# Editing a minibinder against a cupin barrel

A tryptophan on one strand of the target, Cupin 2 conserved barrel domain-containing protein, offers a binder both a broad ring to lean on and a backbone to pair with.

Target sequence: MAADAVQVAPDAYKVLFENDRVRLLEARLQPGATTAMHHHHDNLVYNLADGQAAFTDESGATVEVSLVAGSTMWSPAVDHSTHNTGSTEVRSLIFELKRPASN

Starting 76-residue minibinder: QNLSLNAQKLGNFGLYQLKEENLMPKFRKLIRRLIRLARKVVDPVEVKGDPSLISQKLMDEVADTWEAFRDEVENQ

A model of the two together, with the target as the first chain:
Amino acid sequence: MAADAVQVAPDAYKVLFENDRVRLLEARLQPGATTAMHHHHDNLVYNLADGQAAFTDESGATVEVSLVAGSTMWSPAVDHSTHNTGSTEVRSLIFELKRPASN
Amino acid sequence: QNLSLNAQKLGNFGLYQLKEENLMPKFRKLIRRLIRLARKVVDPVEVKGDPSLISQKLMDEVADTWEAFRDEVENQ
Repeated sequence: MAADAVQVAPDAYKVLFENDRVRLLEARLQPGATTAMHHHHDNLVYNLADGQAAFTDESGATVEVSLVAGSTMWSPAVDHSTHNTGSTEVRSLIFELKRPASN
Repeated sequence: QNLSLNAQKLGNFGLYQLKEENLMPKFRKLIRRLIRLARKVVDPVEVKGDPSLISQKLMDEVADTWEAFRDEVENQ
């Protein structure tokens, strides 16, 4: 499991709120920039700007996504890297839901 | 619910593109409120952000409803 997103990519992720259950991030990624592999909790993403991104998981599989301002994406907890393949800043709000520790 | 019909699965790792209107009504209302407040915190154009706009009470309500939503999705 990859290290936490804010630890790995502090220049891309700004914490707006955090407690033991949830975290809210602002994500910013400049054109052409790439994050190293990092972990997000279960998350819901609200895109603040139009953009283009490639998400690569731990197996090396990659998906390219057109990001539409005002659109929402959902994912269970994931390890991925992010690459801005567009010409504008990728900018999103990320809502993370933490899971309780298991036995 | 109709998450897979109203959202495109993106690649092999479960990423879905969906609109917020596909969320449960209570969860949708709370997420809209949170987005509005978060935009005031991060939007540099007119108002300097005030992180205290995002309250503990709001976020606890969001967590409660999101856990219910996640339970529904996972029990499909």

A binder loop pairs with that tryptophan, target W74, while two helices cover the surface around target L44 and F95. All structures and binding changes here are computed predictions, not observations. Each trial edits the parent, meaning the best design so far.

## Trial 1: L15F

Does L15F make the binder stick better?

Result: No, predicted binding stays roughly level. This loop position keeps target F55 and trades target M73 for S75. The starting design remains the parent.

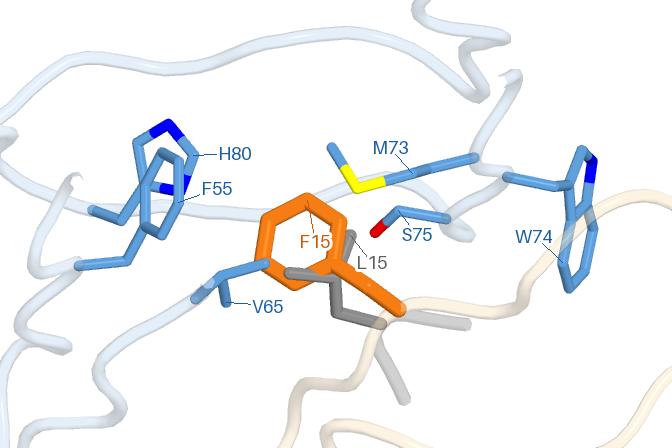
L15F near target F55, M73 and S75, with the old side chain gray, the new one orange and target residues blue. Each close-up shows one of several predicted models, with close polar atoms joined by dashes; the text goes by what most predictions agree on, which may be fewer bonds.

## Trial 2: F13H+E20Y

Is F13H+E20Y stronger or weaker than the parent?

Result: Neither, it is predicted to be on par. In the loop, histidine gives up target F55 but hydrogen-bonds to the target's V63 backbone, while tyrosine settles against target Y46 and T72. Neither edit is kept.

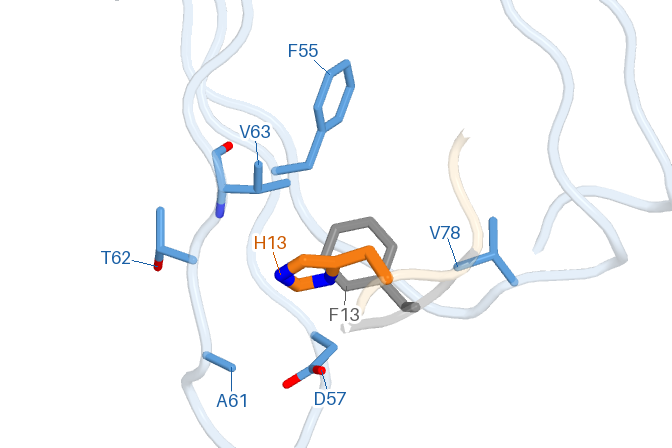
F13H near target F55, D57 and V63.

## Trial 3: F13I

How does F13I change binding?

Result: It leaves modelled binding much as is. Isoleucine retains target F55, D57 and V63 and adds A61, suggesting that an aromatic ring is optional here. The parent stands.

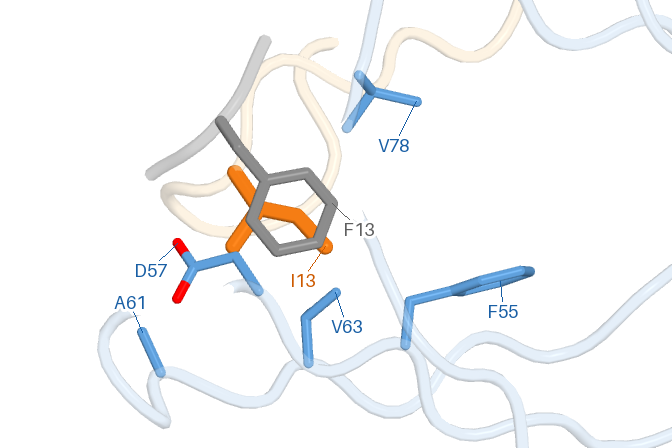
F13I near target F55, A61 and V63.

## Trial 4: F27L+R70Q

Following F27L+R70Q, how does the binder compare with the parent?

Result: It is expected to bind comparably. Leucine in helix 1 lets go of target L44. Glutamine in helix 2 replaces a salt bridge to target D42 with a hydrogen bond, but also removes a positive charge beside target R99, which may compensate. Neither edit is retained.

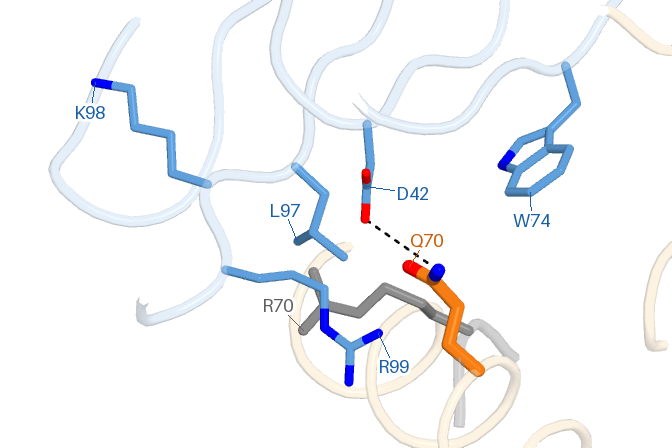
R70Q near target D42, L97 and R99.

## Trial 5: L10N

Does L10N improve binding?

Result: No, computed binding hardly moves. The loop leucine only grazes target V63 and V65, and asparagine grazes just V63, so there was probably little to lose. Leucine stays.

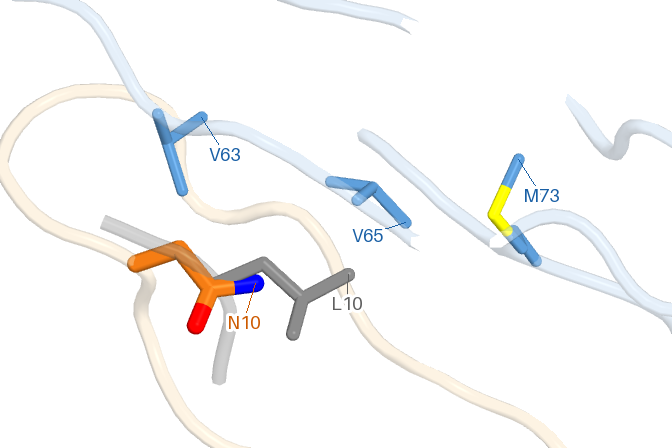
L10N near target V63 and V65.

## Trial 6: I54M+D60E

Is I54M+D60E a stronger or weaker binder?

Result: Neither, by prediction. Methionine loses the loop's contact with target F17. Glutamate in helix 2 gains a hydrogen bond to target N19 and a salt bridge to R21, but approaches the target's negative D20. These effects may cancel, and the parent is unchanged.

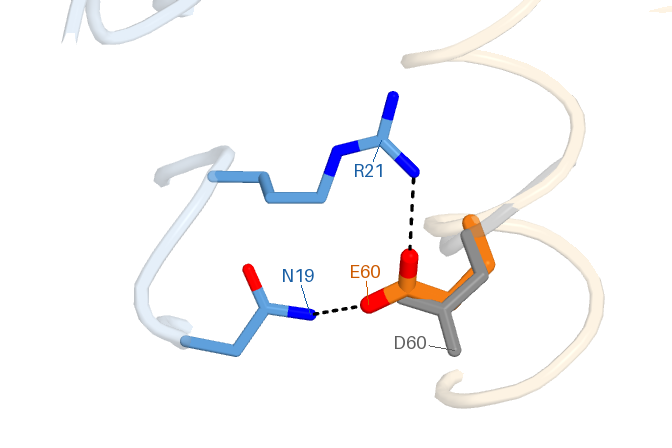
D60E near target N19 and R21.

## Trial 7: D60N

What does D60N do to binding?

Result: Predicted binding is about the same. Binder N60 and Q56 both gain hydrogen bonds to target N19, while binder L15 slips off target M73. The edit is set aside.

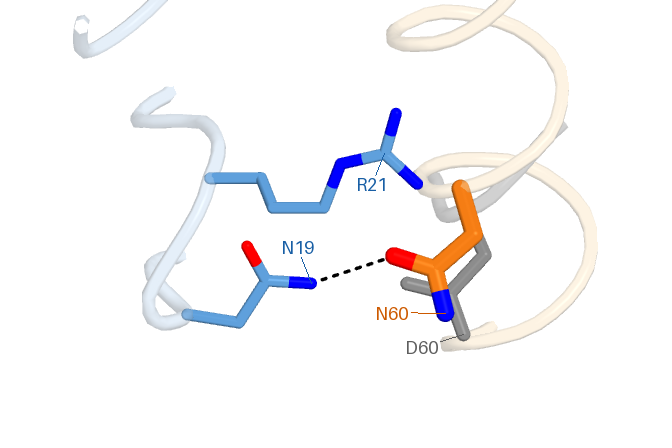
D60N near target N19 and R21.

## Trial 8: D60H

After D60H, how does the binder compare?

Result: It binds comparably in the model. Histidine rests against target R21 and hydrogen-bonds to it, where aspartate made only glancing contact. The added contacts bring no clear benefit, so aspartate stays.

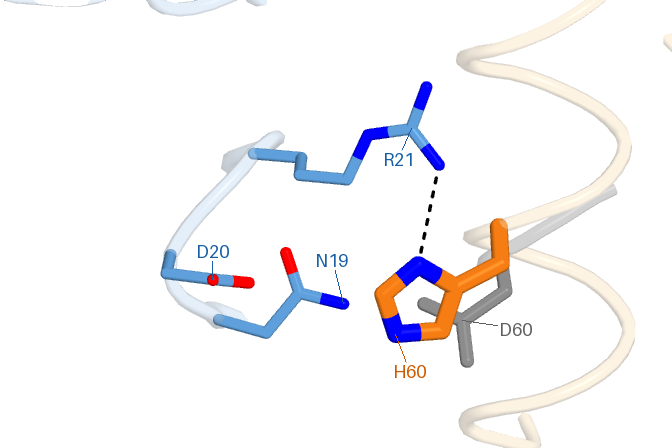
D60H near target N19, D20 and R21.

## Trial 9: D60G+E67D

Does D60G+E67D tighten the binder's hold?

Result: No, the predicted hold is similar. Glycine merely skims target R21, and the shorter acid at binder position 67 keeps its salt bridge to that arginine while losing target L97. Position 60 appears permissive. Neither edit carries forward.

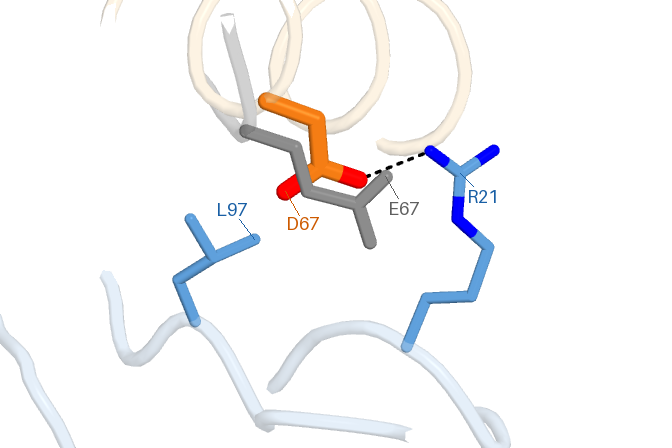
E67D near target R21 and L97.

## Trial 10: L34F+I54W

Is L34F+I54W stronger or weaker than the parent?

Result: Far stronger, by prediction, and both edits enter the new parent. In helix 1, leucine met only target F95, whereas phenylalanine spans target L44, T72 and F95. Binder A38 also shifts from target L93 to Y46 and F95. Tryptophan at 54 loses target F17 and finds no stable partner. Fuller hydrophobic packing by binder F34 is a plausible cause, but neither edit is tested alone.

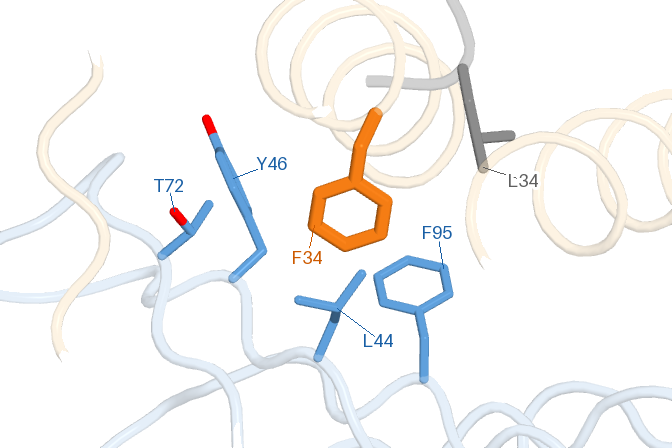
L34F near target L44, T72 and F95, with the old binder overlaid on the new pose.

## Trial 11: L15E+E67M

How does L15E+E67M change binding?

Result: It severely erodes predicted binding and is dropped. The variant cannot be placed reliably, so its contacts are unknown. In the parent, L15 lies against target F55 and M73, and E67 pairs with target R21. Putting charge into a greasy patch and removing a salt bridge could each be costly.

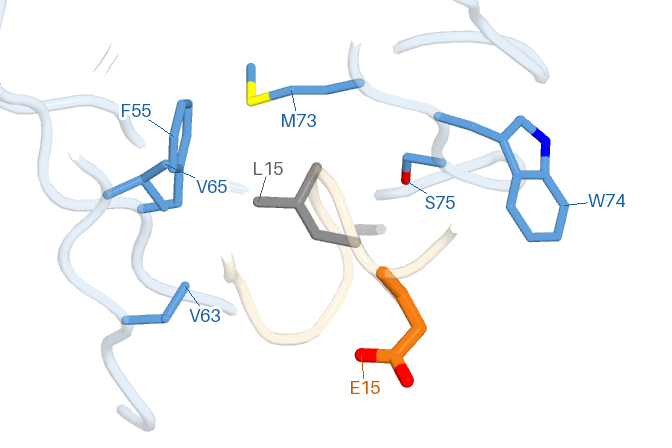
L15E near target F55 and M73, with the variant overlaid on the parent's pose.

## Trial 12: F13N+D64A

Following F13N+D64A, how does the binder compare?

Result: It is predicted to bind worse, so the parent stays. Asparagine keeps target V63 but loses F55 and D57, and alanine in helix 2 forfeits a salt bridge to target R21. Since histidine and isoleucine were tolerated at 13, asparagine may cover too little surface, although D64A could equally be responsible.

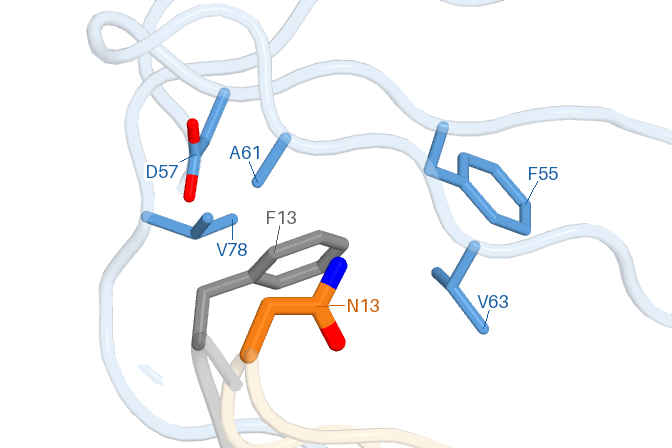
F13N near target F55, D57 and V63.

## Trial 13: G14Y+Y16I

Does G14Y+Y16I help the binder stick?

Result: No, modelled binding worsens, and neither loop edit is kept. Position 14 still only brushes the target, and isoleucine preserves the backbone hydrogen bond and packing with target W74. Elsewhere, binder F13 loses target D57, and binder V41 loses target L24 and F95. The local contacts do not explain the decline, but glycine's flexibility or tyrosine's ring may matter.

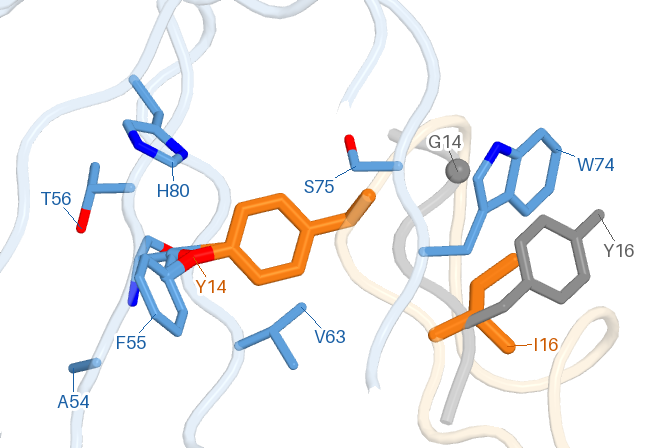
G14Y+Y16I near target F55, W74 and S75.

## Trial 14: Y16H+A63S

Is Y16H+A63S stronger or weaker than the parent?

Result: Much weaker in the prediction, so the parent stands. Histidine keeps the backbone bond and packing with target W74, and serine in helix 2 still meets target R21, leaving the large drop without a clear explanation. Both edits add polarity at packed positions, and binder F34, A38 and V41 lose contact with target T72, Y46 and F95, respectively.

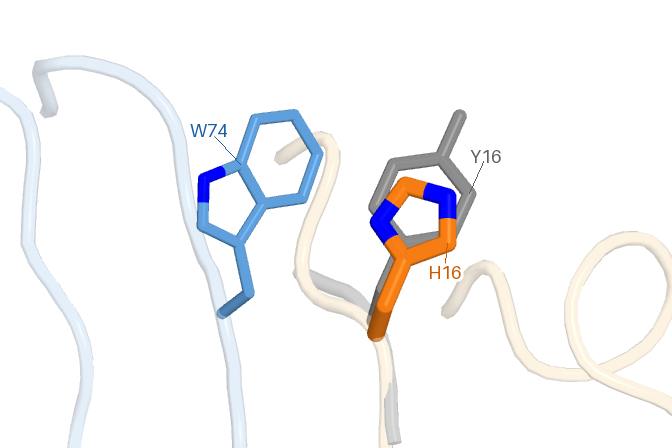
Y16H beside target W74.

## Trial 15: A38V

What does A38V do to binding?

Result: It boosts predicted binding and joins the parent. Valine in helix 1 meets the same target rings as alanine, Y46 and F95, and its extra methyl groups probably fill the space better. Binder P44, V45 and P51 gain contacts, while binder I35 and V41 lose some.

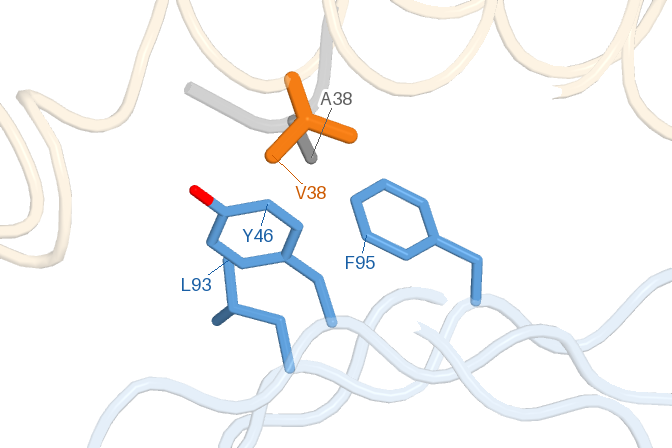
A38V near target Y46, L93 and F95.

## Trial 16: W54I+W66I

Following W54I+W66I, how does the binder compare with the parent?

Result: It is predicted to bind far better, and both edits are kept. Binder W54, which by now touches target L16 and L24, reverts to isoleucine and regains target F17. In helix 2, I66 keeps target L44, F95 and L97, shedding tryptophan's contacts with target D42, N43 and W74 and its hydrogen bond to the F95 backbone. Binder Q17, I31 and I35 gain packing, though binder L18 and P44 lose backbone bonds in this comparison. Smaller side chains may let the binder seat better, but the two contributions cannot be separated.

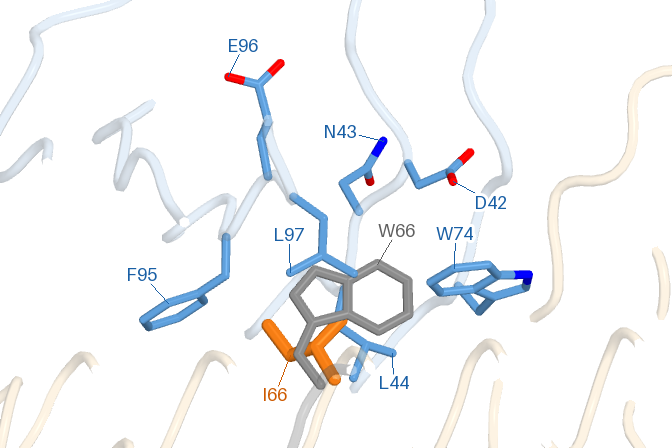
W66I near target L44, F95 and L97.

## What this target wants from a binder

The best design overall carries L34F+A38V+W66I and is predicted to bind far better than the start.

Final sequence: QNLSLNAQKLGNFGLYQLKEENLMPKFRKLIRRFIRLVRKVVDPVEVKGDPSLISQKLMDEVADTIEAFRDEVENQ

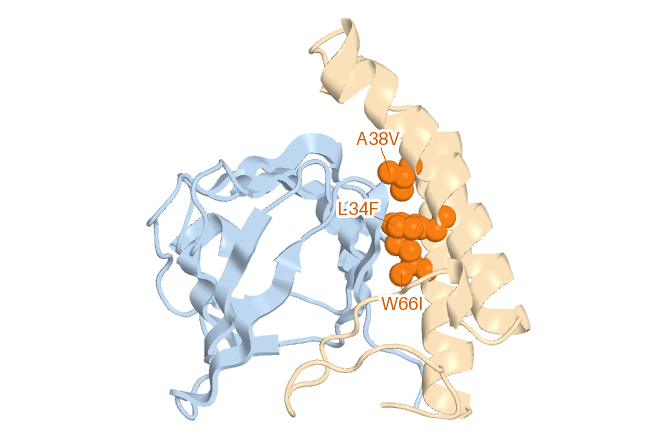
The final complex, with the target pale blue, the binder pale orange and the L34F+A38V+W66I side chains as orange spheres.

The predictions favor a closely fitted hydrophobic core over target L44, Y46, F95 and L97, with phenylalanine at binder position 34, valine at 38 and isoleucine at 66. Isoleucine at 54 meets target F17 alongside. Only the valine's benefit is shown in isolation.

In the binder loop, they favor a sizeable side chain at 13, a hydrophobic one at 15, and retaining G14 and Y16, the latter pairing with target W74. Acids at binder positions 64 and 67 suit target R21, while positions 10 and 60 tolerate the substitutions tried.

Judging from paired edits, the predictions disfavor charge at 15, a small polar residue at 13, added polarity at 16 and 63, loss of the acids at 64 and 67, and tryptophans at both 54 and 66.